# Side-chain preferences of a minibinder against YhjQ

The starting design is an 81-residue helical minibinder that lays its first two helices against YhjQ, a cysteine-rich bacterial protein.

Target sequence: MSKYSSCLEACQECAVACQNCLYQMAGMESSNDCPKCCIECAEICEQAVRVLARDSRYAEQYCQLCAEICDWCAEQCGEHDHEHCKKCAEACRECAEECRKMVGAAA

Starting binder sequence: GASSSIRKALDEFIEALRAFRSGREPHIYFARQLLQILRRAEDLERLGDDDDDLEEIEREAKELLKELEERKKKMKKKKKS

Predicted starting complex, target first:
Amino acid sequence: MSKYSSCLEACQECAVACQNCLYQMAGMESSNDCPKCCIECAEICEQAVRVLARDSRYAEQYCQLCAEICDWCAEQCGEHDHEHCKKCAEACRECAEECRKMVGAAA
Amino acid sequence: GASSSIRKALDEFIEALRAFRSGREPHIYFARQLLQILRRAEDLERLGDDDDDLEEIEREAKELLKELEERKKKMKKKKKS
């Protein structure tokens, strides 16, 4: 039974949603940081999946950074009213929430 | 150990990074540097061979934290002026 399975799944879904958002926006002009935020968010989420799967002693540090980047990406994508942006923003919000649960110093 | 010292330095860096936001945007340059340091630290600990390399990573993290704090001071000065 994996303690991290909820967070791991959220990071996987977020990385996929960010990559799709990035692809759909290729060649489009954007008035905010999307899709730049999708690049950064996908990278950190992909690394978080590997780190959680290995039970890295740095898992908390990865999760803290991941939550910060995902919050930013959710805000930027959430300003757009396209289906891929809405899905990305939702995935980023869930990922940030799950990452914060992984941080043992939350109390 | 070297691992405990590195985690402590990284925690301080992350806290400083979270406290230093330009509006809604995280400071991506420092976030990318932190990510690289985390990757290298994990790789070196997995291999388990050289405490000197781990000490160098700790020093690098501390220098980046120092640079971040200097930028934080510049932002405070601009707001007051």

Binder helix 1 runs from target R57 and Y58 past Q61 and Q64 to E68. Helix 2 returns alongside it, from target W72 and E40 across L65 and Y62 to the loop around S56. Nonpolar side chains fill the middle of the interface, with charged ones around the rim.

All structures and effects reported here come from computer prediction rather than experiment. Each trial is compared with the reference, the best design up to that point, and all mutations are in the binder.

## Helix 1 and the target's R57–Q64 surface

Trial 1 makes D11S, replacing a helix 1 aspartate that hydrogen-bonds to target Q61. The modelled interaction is essentially unchanged, and the starting design remains the reference. Serine keeps that bond and also reaches target Q64, so a small neutral polar group appears to serve as well as the acid.

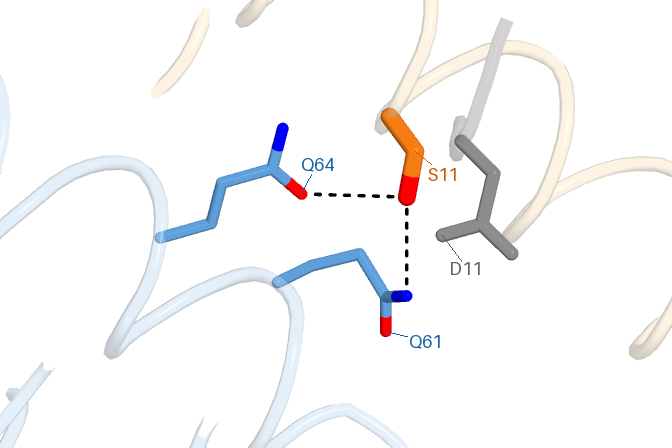
D11S beside target Q61 and Q64, with the old side chain in gray, the new one in orange and target residues in blue. Dashes in these pictures mark polar contacts in a single prediction; some don't hold up in repeat predictions, and the text doesn't count them.

Trial 2 combines D11S with E45S. In helix 2, E45 lies against target R57 and Y58, forming a salt bridge with the arginine and a hydrogen bond with the tyrosine. Predicted strength stays about level, and neither mutation is kept. S45 still touches and hydrogen-bonds to R57, which suggests that the salt bridge is dispensable.

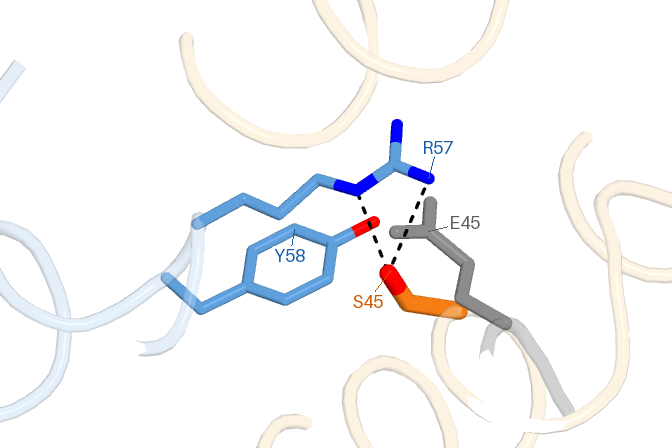
E45S with target R57 and Y58.

In trial 3, L10V/R18H alters a helix 1 leucine resting on target Y58 and an arginine that only grazes target Q64 and E68. There is no appreciable change in the modelled interaction, so the reference stands. V10 sits against Q61 instead, and H18 hydrogen-bonds to E68. Either both mutations are neutral or their effects cancel.

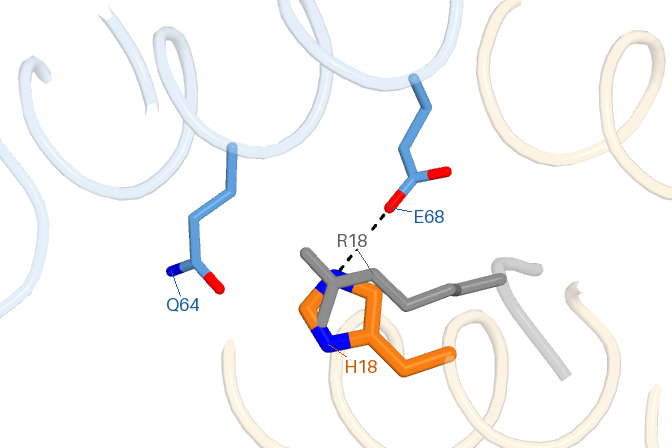
R18H near target Q64 and E68.

Trial 4 tests S3V/D11S, changing the serine that hydrogen-bonds to target R57 along with the aspartate facing target Q61. The modelled interaction gets stronger, and this design becomes the reference. V3 nestles against R57 and Y58, while S11 again bonds to Q61 and Q64. Since D11S alone makes little difference, valine is the likely source of the gain, perhaps because covering the arginine's aliphatic stem and the tyrosine ring is worth more than an exposed hydrogen bond.

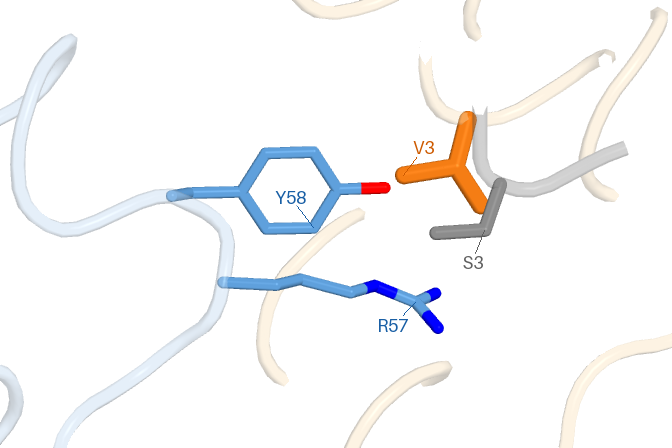
S3V with target R57 and Y58.

## The two ends of the interface

Trial 5 introduces H27Y/E45A at opposite ends of helix 2. In the reference, H27 touches target W72, and E45 contacts target S56 and R57 through packing and hydrogen bonds. The pair strengthens the modelled interaction and is carried forward. Y27 lies against W72 and target E68, hydrogen-bonding to the latter, while A45 keeps a simple contact with R57. Tyrosine plausibly suits a patch offering both an aromatic ring and a carboxylate, although neither mutation is tested alone.

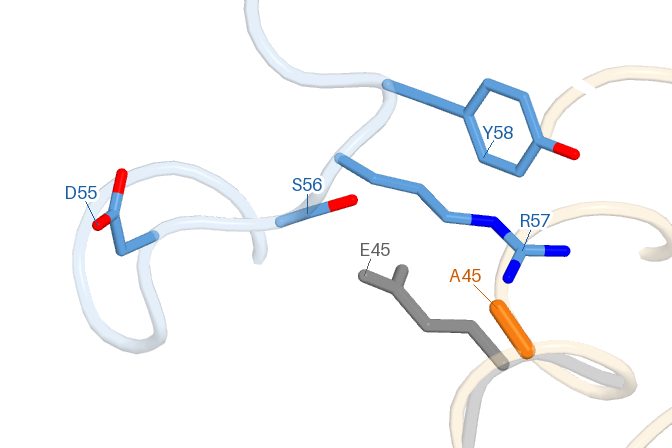
E45A beside target D55, S56, R57 and Y58.

Trial 6 makes L17A/R24D. L17, in helix 1, merely brushes target L65 and E68, while R24, in the following loop, forms a salt bridge with target D33 and a hydrogen bond to the backbone of target N32. The modelled interaction becomes much weaker. Neither new residue holds a steady target contact, and binder Y27 loses its bond to E68. An acid may be repelled by D33, but shortening L17 could also remove support from neighboring side chains.

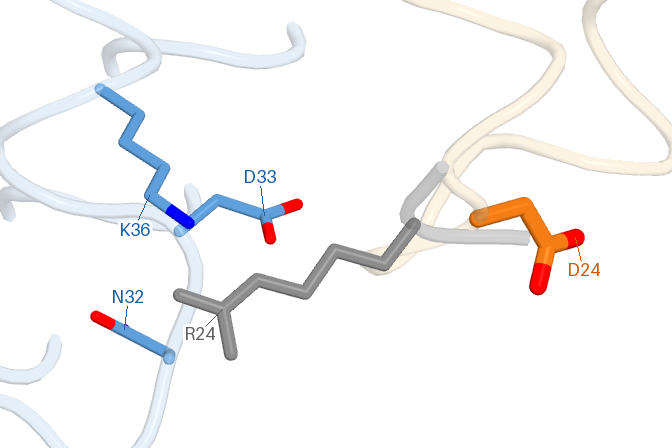
R24D near target N32, D33 and K36.

In trial 7, L10R/R21Q replaces two helix 1 residues: the leucine now lying on target Q61, and an arginine that pairs with target E68 and E75 while touching W72. A far weaker modelled interaction follows. No reliable binding arrangement emerges, so new contacts cannot be assigned. Both placing a charge in the nonpolar stripe of helix 1 and removing the partner of the glutamates are plausible causes.

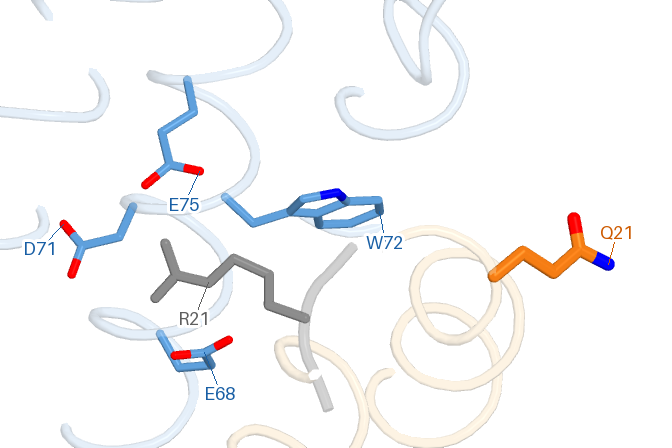
R21Q with target E68, D71, W72 and E75, the variant overlaid on the earlier design's pose.

## Helix 2 and its flanking residues

Trial 8 makes E42K alone. The glutamate lies against target V51 and Y62, hydrogen-bonds to S56 and forms a salt bridge with R54. The modelled interaction weakens sharply. Lysine gives up these contacts and brings a positive charge close to target R54, so the loss probably reflects attraction turning into repulsion.

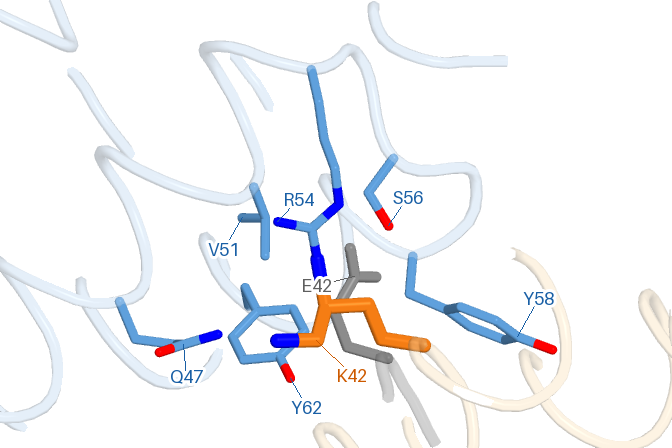
E42K among target Q47, V51, R54, S56, Y58 and Y62.

Trial 9 tests I28L/A45Q, at residues that rest on target W72 and R57, respectively. Here the modelled interaction gets weaker. The binder adopts a different pose, in which L28 touches target I69 as well as W72 and Q45 hydrogen-bonds to R57. These contacts do not explain the loss, and either mutation could drive the rearrangement.

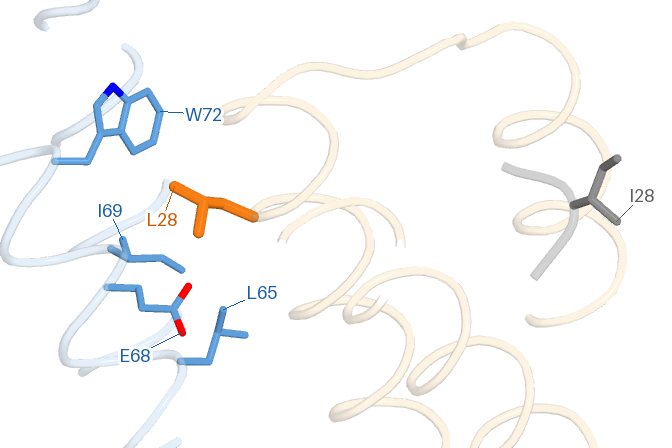
I28L with target L65, E68, I69 and W72, the old binder overlaid on the new pose.

A45V/R46L, in trial 10, changes the alanine on target R57 and the adjacent arginine, which touches target R54 despite their like charges. The result is a weaker modelled interaction. V45 extends to target Y58 and L46 still touches R54, but binder L35 loses contact with target L65. Relieving the apparent repulsion is evidently not enough, and the branched valine may fit less well than alanine.

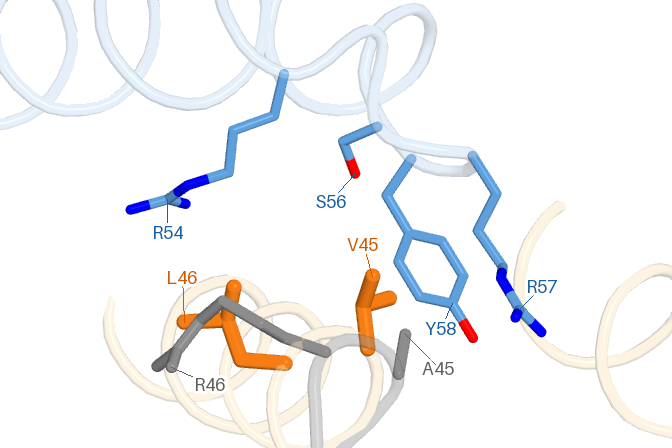
A45V/R46L beside target R54, S56, R57 and Y58.

Trial 11 makes R21Y/R24Q, replacing the arginines that pair with target E68 and E75 and with target D33. This weakens the modelled interaction. Neither replacement keeps a stable hold on the target, and the bond from binder Y27 to E68 disappears, although binder S22 gains one to E75. Together with trials 6 and 7, this suggests that the acidic end of the site prefers basic partners, without showing which arginine matters more.

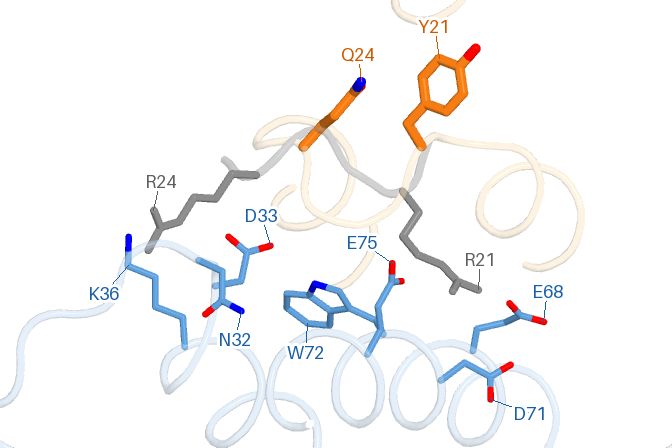
R21Y/R24Q with target N32, D33, K36, E68, D71, W72 and E75.

In trial 12, Y27F/A45Q removes the hydroxyl from the tyrosine that engages target E68 and W72, and lengthens the alanine on target R57. The modelled interaction is much weaker than the reference's. In an altered pose, F27 only skims target L65 and E68, while Q45 hydrogen-bonds to R57. The loss exceeds that of trial 9, which shares A45Q, hinting that the hydroxyl matters, though that trial also carries I28L.

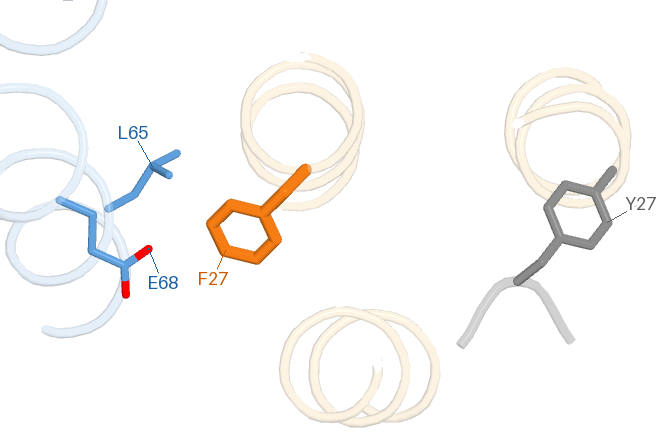
Y27F near target L65 and E68, the old binder overlaid on the new pose.

## The central patch and the rim

Trial 13 makes L38M in the middle of helix 2, where leucine contacts target Y62 and L65 and takes part in a backbone hydrogen bond with Y62. The modelled interaction gets stronger, making this design the new reference. Methionine preserves those contacts and also reaches target Q61. Its longer, unbranched side chain probably follows this surface more closely.

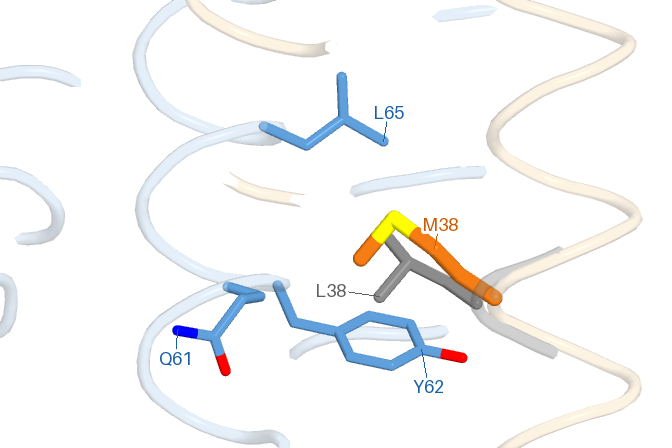
L38M with target Q61, Y62 and L65.

Trial 14 tests Y27K/R46Y, exchanging the tyrosine on target E68 and W72 and the arginine near target R54. The modelled interaction weakens. K27 makes only marginal contact with E68, Y46 finds no steady partner, and binder R21 loses its salt bridge to E68. A complementary charge seems a poor substitute for the tyrosine's ring and hydroxyl, although R46Y may share responsibility.

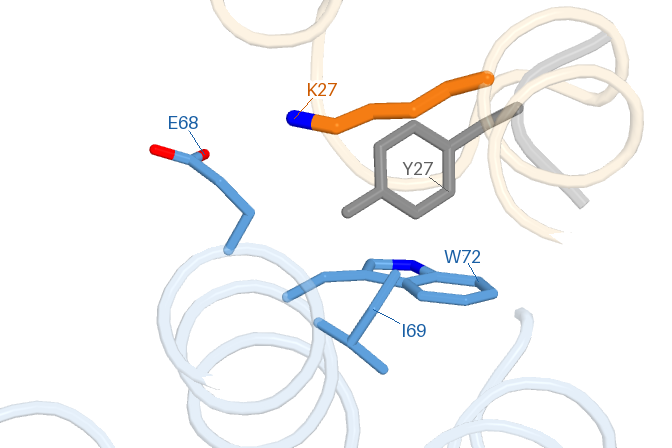
Y27K beside target E68, I69 and W72.

In trial 15, I28L/E42R changes the isoleucine on target W72 and the glutamate paired with target R54. The modelled interaction gets far weaker. L28 touches target K36, E40 and W72, while R42 retains packing on V51 and Y62 but sits close to the positive charges of target R50 and R54. The resemblance to E42K points to repulsion, with the contribution of I28L unresolved.

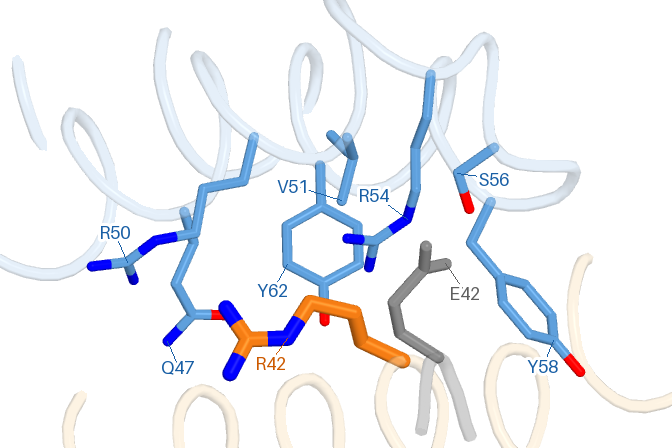
E42R among target Q47, R50, V51, R54, S56, Y58 and Y62.

Trial 16 makes R32F/L54F. Binder R32 forms a salt bridge with target E40, and binder L54, in helix 3, scarcely reaches target R57 and Y58. Again the modelled interaction is considerably weaker. F32 touches E40 without complementing its charge, and F54 packs against Y58. The missing salt bridge is a likely cost, but the larger residue in helix 3 may also disturb the binder's own packing.

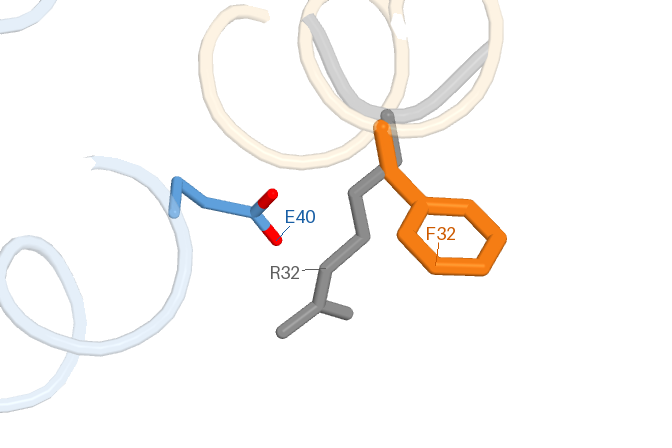
R32F with target E40.

Trial 17 makes L35M, at a helix 2 leucine that now rests on target E43. The mutation greatly weakens the modelled interaction. The binder takes another pose, with M35 against target Q61 and Y62, where M38 sits in the reference. Methionine may favor a less suitable placement of the helix, so its benefit one turn away does not transfer here.

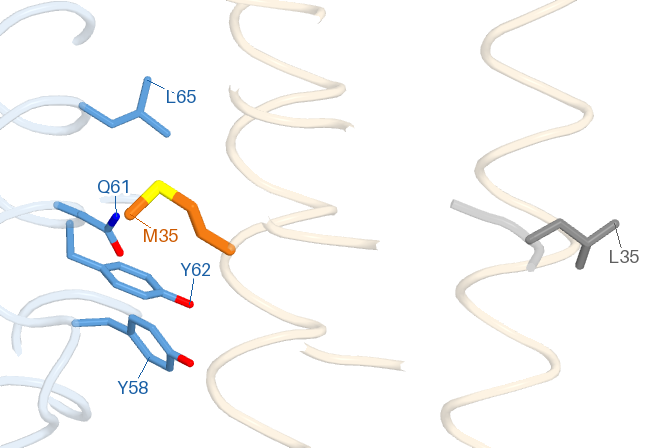
L35M with target Y58, Q61, Y62 and L65, the old binder overlaid on the new pose.

## The interface as a whole

The best design is that of trial 13, carrying S3V/D11S/H27Y/L38M/E45A. Its modelled interaction is far stronger than the starting design's, and its interface is predicted with confidence.

Final binder sequence: GAVSSIRKALSEFIEALRAFRSGREPYIYFARQLLQIMRRAEDLARLGDDDDDLEEIEREAKELLKELEERKKKMKKKKKS

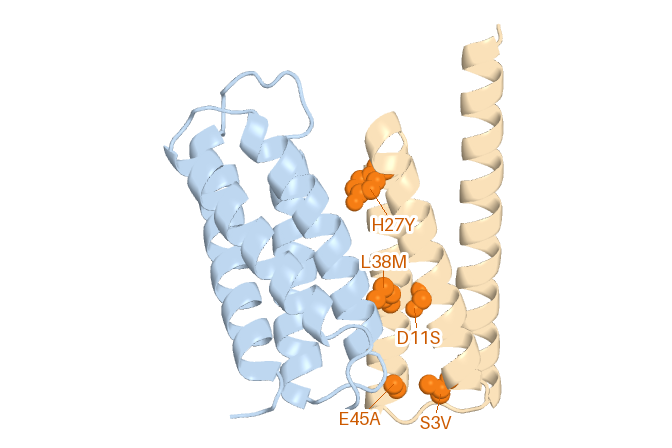
The final complex, with the target in pale blue, the binder in pale orange and side chains that differ from the start as orange spheres.

The predictions favor a nonpolar stripe over target R57, Y58, Q61, Y62 and L65, supplied by binder V3, I6, L10, I14, L34 and M38. Shape matters within it: methionine is preferred at binder position 38 and leucine at 35. Position 11 accepts aspartate or serine opposite the target's glutamines.

Around this stripe, the clearest preference is for glutamate at binder position 42, facing target R54. Evidence from paired mutations also favors tyrosine at 27 against target E68 and W72, isoleucine at 28, a small residue at 45, and arginines at 21, 24 and 32 facing target E68, D33 and E40. The predictions argue against a positive charge at 42 and, less firmly, against charge at 10, extra bulk at 45, and replacing those arginines with neutral or acidic residues.